Changing the side chains of a minibinder against a YraN family protein

The site on this YraN family protein posed a problem of mixed chemistry. Nonpolar side chains lay among charged ones across helix, strand and loop, so a partner had to cover greasy surface without stranding a charge away from water. Changes to an 83-residue minibinder were tried in steps, each on the best design so far, called the incumbent. The structures and binding effects described here, however believable, were computed and not measured.

Target sequence: MTRESGQKAVTTRQKGVIYEAKAAEFLESQGCVIRERNFRCPLGEIDLIIEEGSEIVFVEVKYRKNLEKGWPEEAVGPKKQARIRNAAAWYLRGCPVNTLCRFDVISILNTQIKWIKNAF

Starting binder sequence: MSAEEERRLLREAIELIKRKVESGEIPQPKGARITIYDEDGEPHYYEVKFDEDGEPIALYKLSKLPPDADEENFVRVRVRVRR

The two are predicted to dock like this:
């Protein structure tokens, strides 16, 4: 018996959290440090903010569970790029002025992961 | 191109811009688009934004240069890695 949210076992929001956690675990396995998860500000949001070496990396996580449709589109559209860049600028206000930054995509198809560095 | 060389060349590009502003050759730009050609001739693109005092406040790697008409008061700098 469940009265709270109907019959669904996992919501769309919970799926996003699961896949973002998988991306974070993968990045940590590659030697990265997670600085922020699910960063939000008035100008936009960023799924993960990480360190790889001395660089700060802003990461968009894309996922698809349906193997028949293939990989999620790896490109980030211009409107989404602008939102992510604006959120990154908001985040960086407190960072040293000489910090080199970049924007990556983690693309997940079921259990397979692609890491696209310097995606946009 | 090594990460150390990348950072050195970016600093040199920024210092060149600062010298041109100090000399009056150009007005203080809002930012710069920097292209570094590595030892294989492959371009690497960057953007820096400056505050009102001319200090860099953000330094980004880019996968490609934005179209020329997008940003007023930006300067362009090209740098080649020496062989």
């Amino acid at each position: 018996m469940t009265r709270e949210s109907g019959q669904k076992a996992v919501t769309t929001r919970q799926k996003g959290v699961i896949y973002e956690a998988k991306a974070a675990e993968f990045l940590e396995s590659q030697g990265c440090v997670i600085r922020e998860r699910n960063f939000r500000c008035p100008l936009g949001e960023i799924d993960l903010i990480i360190e790889e070496g001395s660089e700060i990396v802003f990461v968009e996580v894309k996922y698809r569970k349906n193997l028949e449709k293939g990989w999620p589109e790896e490109a980030v559209g211009p409107k989404k790029q602008a939102r992510i860049r604006n959120a990154a600028a908001w985040y960086l206000r407190g960072c040293p002025v000489n910090t080199l930054c970049r924007f990556d995509v983690i693309s997940i198809l079921n259990t397979q992961i692609k890491w696209i560095k310097n995606a946009f | 191109m090594s990460a150390e060389e990348e950072r050195r060349l970016l600093r040199e590009a920024i210092e060149l811009i600062k010298r041109k502003v100090e000399s009056g050759e150009i007005p203080q730009p809002k930012g710069a688009r920097i292209t570094i050609y590595d030892e294989d001739g492959e371009p690497h693109y960057y953007e820096v934004k400056f505050d009102e005092d001319g200090e860099p406040i953000a330094l980004y790697k880019l996968s490609k240069l934005p179209p020329d008409a997008d940003e007023e008061n930006f300067v362009r700098v090209r740098v080649r890695v020496r062989r």

The first step was R7F, in the binder's first helix. R7 hydrogen-bonded to target S54 and the backbone of target N98, and rested against target L100. Predicted affinity for the variant fell steeply. No reliable bound arrangement emerged, perhaps because a phenyl ring could not replace arginine's hydrogen bonds.

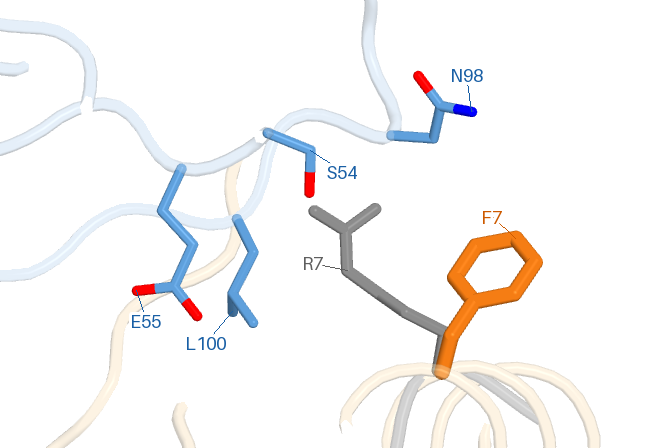
R7F overlaid on the earlier pose near target S54, N98 and L100, with the old side chain gray, the new one orange and target residues blue. Each close-up shows one of several predicted models, with close polar atoms joined by dashes; only those that persist from model to model count as bonds in the text.

Next came Y60F, in the binder's third strand, where tyrosine touched target L92, C101 and F103. The variant was predicted to bind better and became the incumbent. F60 kept those neighbors and added target A88 and A89. Removing the hydroxyl, which is costly to bury without a partner, probably let the ring settle into this nonpolar patch.

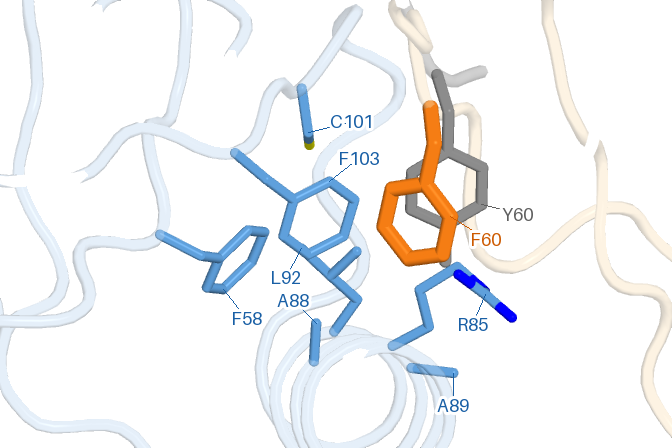
Y60F among target A88, A89, L92, C101 and F103.

S63P changed a loop serine that lay against target F120. It was expected to make little difference to binding and was not kept. Proline also reached target N118, but contacts with the target helix were lost elsewhere, possibly offsetting the gain.

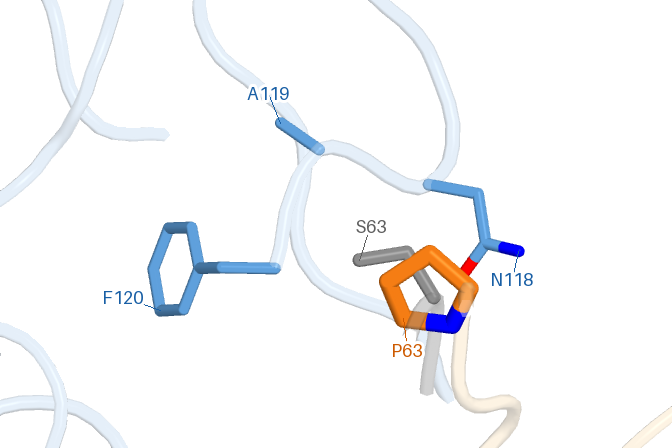
S63P beside target N118, A119 and F120.

I57T+F60Y altered the third strand, where I57 leaned on target R93 and F60 occupied the nonpolar patch. Modelling suggested that the pair hindered recognition. The binder shifted, T57 only grazed target V97 and N98, and Y60 lost target A88 and A89. Both changes added a hydroxyl, which may have suited this surface poorly.

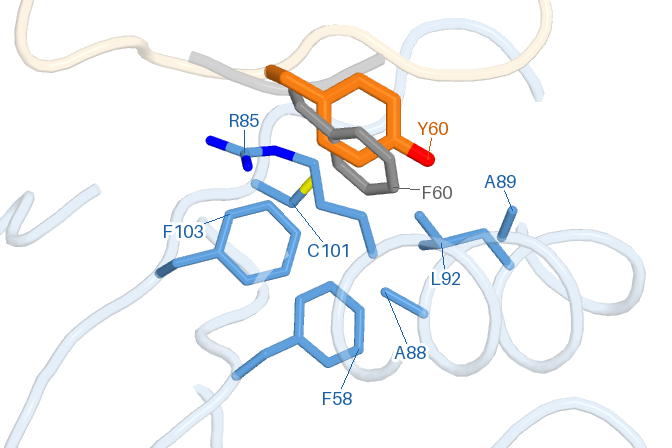
F60Y with target A88, A89, L92, C101 and F103.

In E6K+E47D, the binder's helical E6 had touched target L100, while E47, in the second strand, skimmed target R85. Predicted affinity dropped sharply. K6 held no lasting contact, and D47 stayed marginal. Charge reversal or the shorter acid could have been responsible, but the contacts did not explain so large a loss.

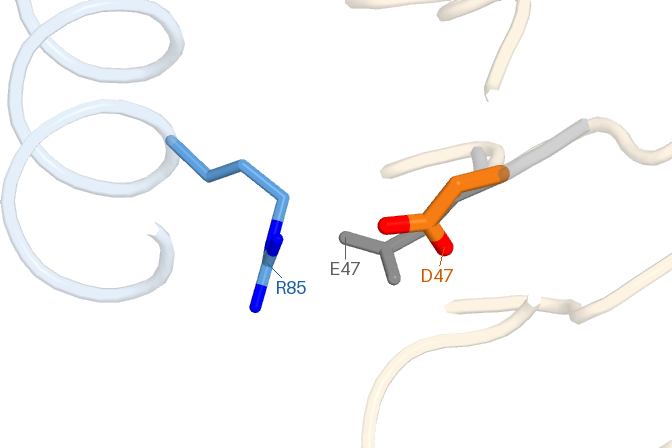
E47D near target R85.

E6L+F60L put leucine both at the helix position beside target L100 and in place of the ring lying on target L92 and F103. The variant bound far worse in the prediction, and could not be placed on the target with confidence. Leucine may have been too small to stand in for the ring, although its effect was not separated from that of E6L.

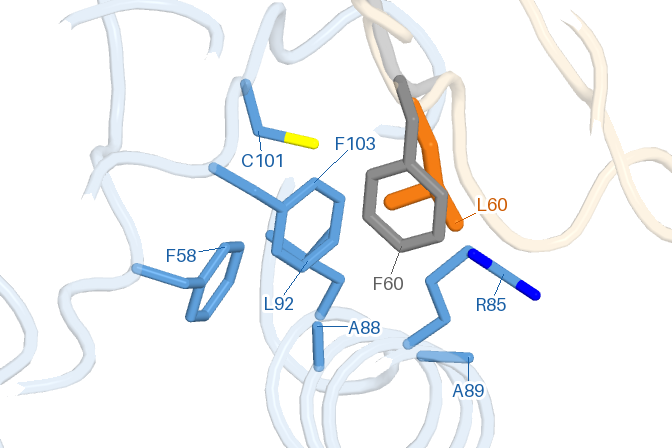
F60L with target F58, L92, C101 and F103.

I57F+L59M returned to the third strand. I57 met target R93, and L59 touched target L100 while pairing its backbone with target C101. Together the changes were expected to tighten binding, and both joined Y60F in the incumbent. F57 spread over target A89, L92 and R93, while M59 kept leucine's contacts and added target T99. Broader nonpolar coverage was the likely benefit, though neither change could be credited alone.

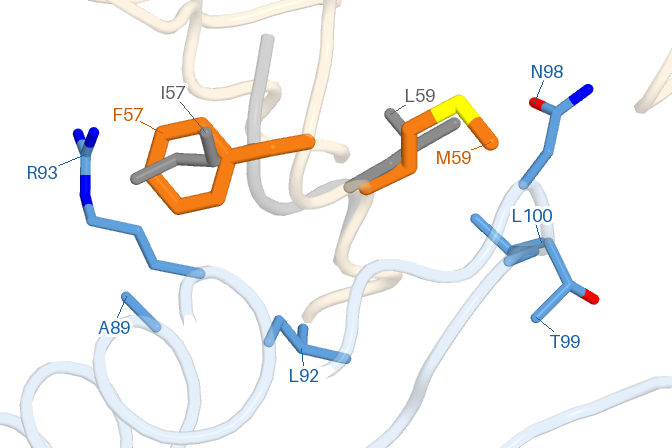
I57F+L59M against target A89, L92, R93, T99 and L100.

F57I+K61R removed that new ring from the target helix and replaced K61, which touched target L100 and paired its backbone with target C101. The model suggested that recognition was essentially unaffected, so the incumbent stayed. I57 made only faint contact with target L92 and R93, whereas R61 formed a salt bridge with target E55. A loss and a gain may have cancelled.

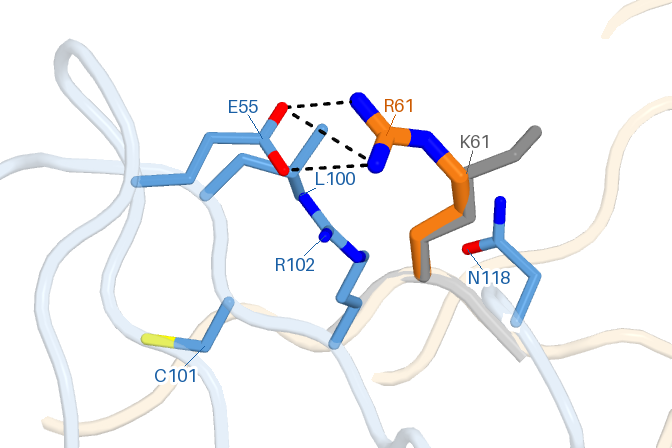
K61R near target E55, L100, C101 and R102.

D51E lengthened an acidic loop residue that just brushed target R93. Predicted affinity stayed about the same. E51 formed a salt bridge with that arginine, but exposed ion pairs often repay little more than the cost of displacing water, which may have been the case here.

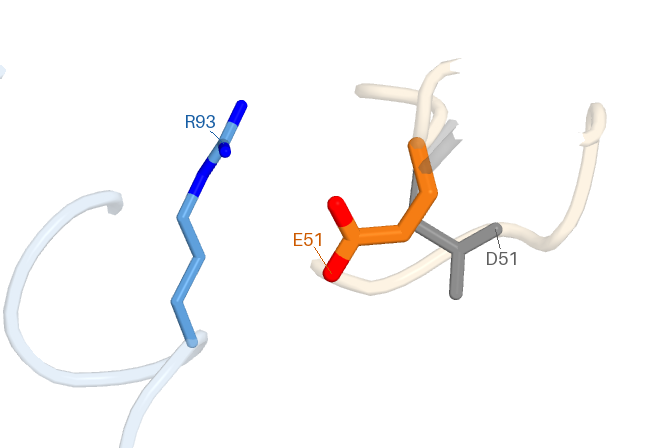
D51E beside target R93.

L10Q+P66G changed a helix leucine resting on target L100 and a loop proline resting on target R85. The variant was computed to bind much worse. Q10 scarcely reached its old neighbor, and G66 had no stable contact. Either weaker nonpolar packing or a floppier loop could have accounted for this.

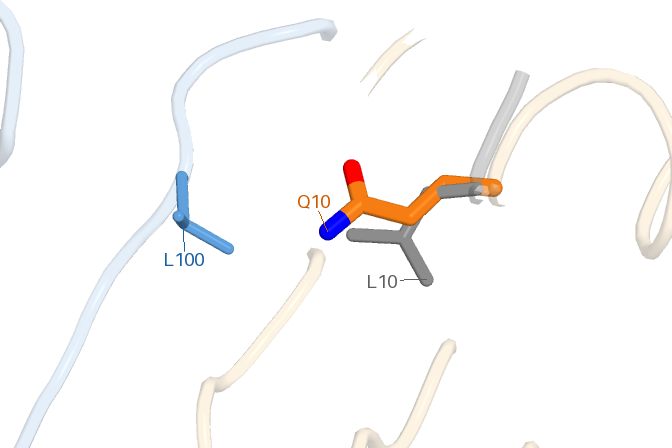
L10Q beside target L100.

D51H+F60Y involved the loop aspartate near target R93 and the ring in the nonpolar patch, which now also touched target F58. Binding was expected to be little different, and neither change was kept. H51 hydrogen-bonded to target R93, and Y60 to the backbone of target R85 and A89. Finding partners for its hydroxyl may have made tyrosine tolerable here, or H51 may have compensated for it.

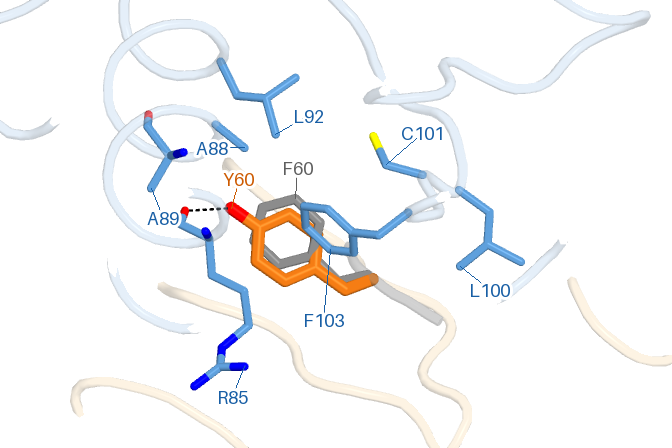
F60Y among target R85, A88, A89, L92 and F103.

L10I+P66M revisited the binder's leucine on target L100 and proline on target R85. Modelling indicated no real effect on recognition. I10 touched its neighbor only lightly, and M66 preserved the contact with target R85. The contrast with L10Q+P66G suggested that a nonpolar side chain mattered at one or both positions.

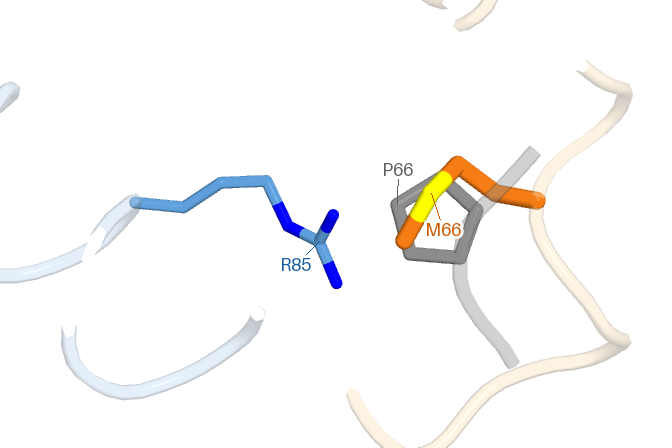
P66M beside target R85.

E6R+E52L replaced two binder glutamates. E6 touched target L100 close to the like charge of target E55, and E52, in a loop, formed a salt bridge with target R93. Predicted affinity held roughly steady. R6 still touched target L100, while L52 made no lasting contact. A new bridge from binder D68 to target R85, or relief of the repulsion, may have balanced the lost ion pair.

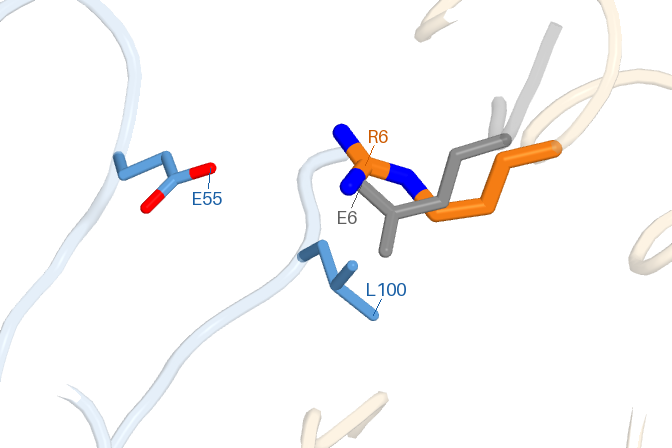
E6R near target E55 and L100.

K61Y+S63V changed the strand lysine against target L100 and C101 and the loop serine against target F120. The variant was predicted to bind far worse. Both new residues kept those contacts, and Y61 added target R102, but binder L62 left target F103 and binder P66 left target R85. The bulkier side chains may have displaced the loop, though the contacts gave no clear explanation.

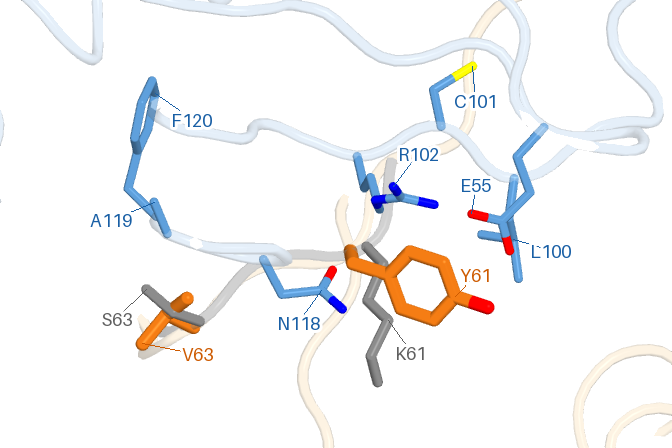
K61Y+S63V with target E55, L100, R102 and F120.

In Y46N+A58K, the second-strand Y46 had lain against target L100 and the third-strand A58 against target L92. The pair was expected to weaken binding greatly, and yielded no dependable complex. Losing an aromatic cover and crowding a long, charged side chain into alanine's space were both plausible causes.

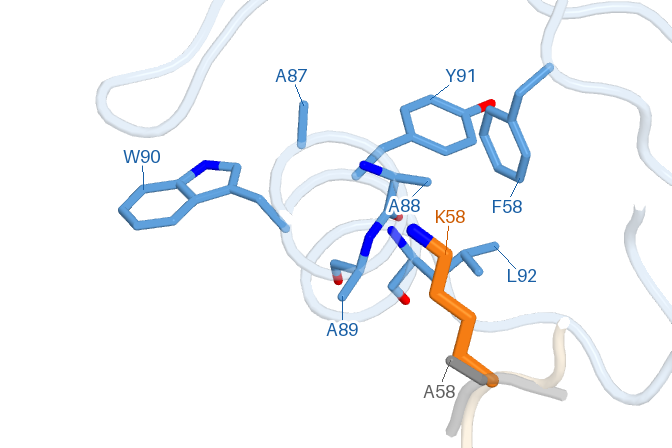
A58K overlaid on the earlier pose near target A88, A89 and L92.

F50M+M59I changed a second-strand ring that hardly reached target R93, along with the methionine on target T99 and L100. The model suggested much the same recognition. M50 had no persistent contact, and I59 lost target T99 but kept target L100 and the backbone bond to target C101. Position 59 therefore seemed to accept several nonpolar shapes.

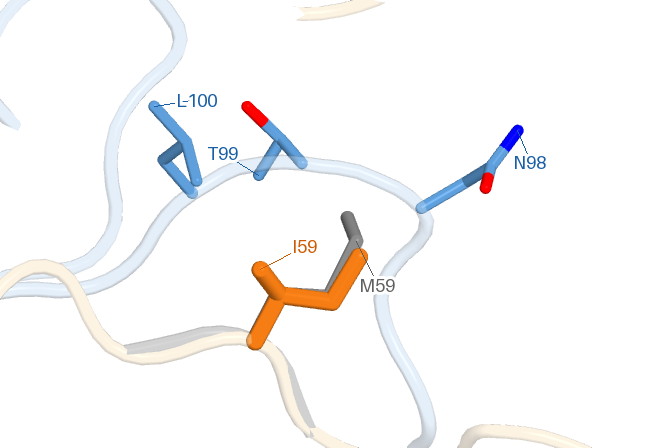
M59I beside target N98, T99 and L100.

K49L+S63P combined changes to a second-strand lysine touching target A89 and the serine touching target F120. Predicted affinity rose, and the variant became the incumbent. L49 only brushed target A89, while P63 covered target N118 and F120. Binder R7 regained its bond to the backbone of target N98, and binder K61 bridged to target E55. Since S63P alone had been neutral in an earlier design, the gain probably depended on K49L or on the combination with intervening changes.

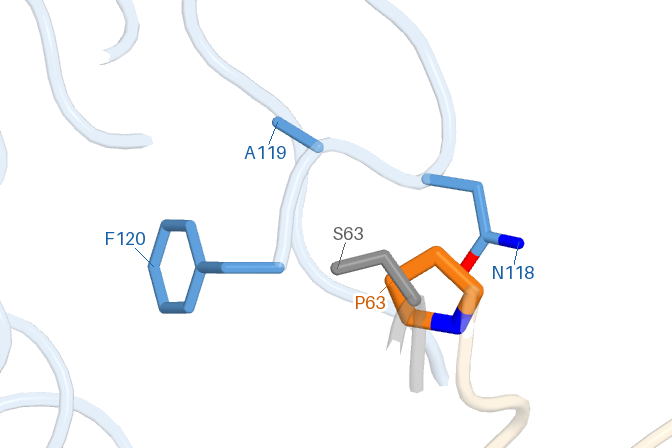
S63P with target N118, A119 and F120.

E52D shortened the loop glutamate that bridged to target R93. The variant was computed to bind about as well and was not adopted. D52 lost the bridge, again suggesting that an ion pair with this arginine was worth little.

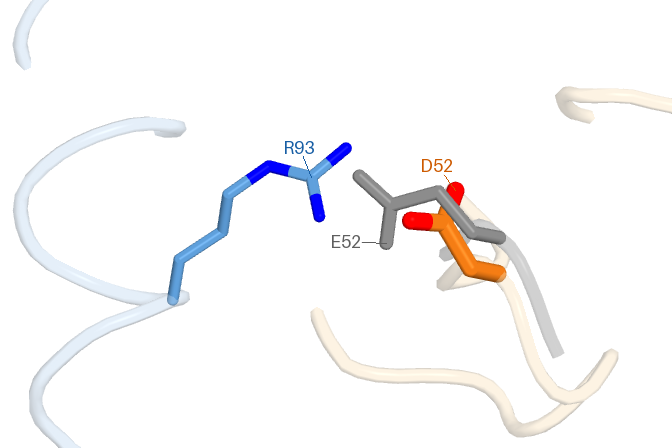
E52D near target R93.

The best design carried K49L+I57F+L59M+Y60F+S63P. It was predicted to bind far better than the starting binder, through a confidently modelled interface.

Final binder sequence: MSAEEERRLLREAIELIKRKVESGEIPQPKGARITIYDEDGEPHYYEVLFDEDGEPFAMFKLPKLPPDADEENFVRVRVRVRR

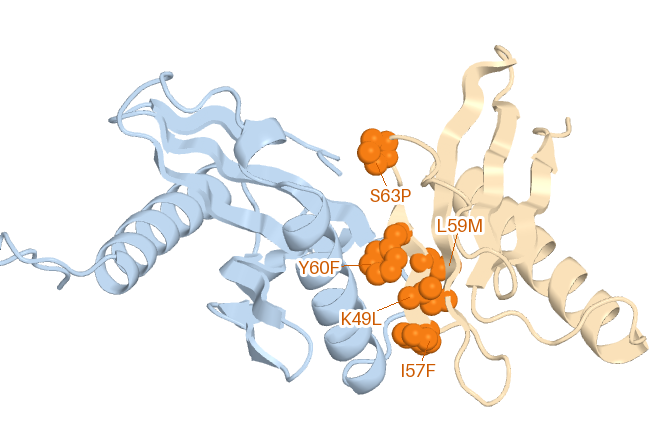
The final complex, with the target pale blue, the binder pale orange and side chains that differ from the start as orange spheres.

The predictions favored a binder whose third strand paired with target C101 through the backbones of positions 59 and 61, while laying nonpolar side chains on the target helix. Phenylalanine suited binder position 60, the only place where a single change helped by itself. Around it, the favored arrangement had an aromatic ring at 57, a small alanine at 58, a nonpolar chain at 59 and lysine or arginine at 61, within reach of target E55. Binder Y46 and L10 covered target L100, binder R7 supplied hydrogen bonding, and leucine at 49 with proline at 63 helped as a pair.

Salt bridges to target R93 brought little predicted benefit, and tyrosine at binder position 60 held its own only alongside D51H, with its hydroxyl satisfied. The predictions argued directly against phenylalanine at binder position 7. With the caution owed to changes tested in pairs, they also argued against E6K+E47D and K61Y+S63V, against giving up the ring at 60, and against polar replacements for the binder side chains covering target L92 and L100.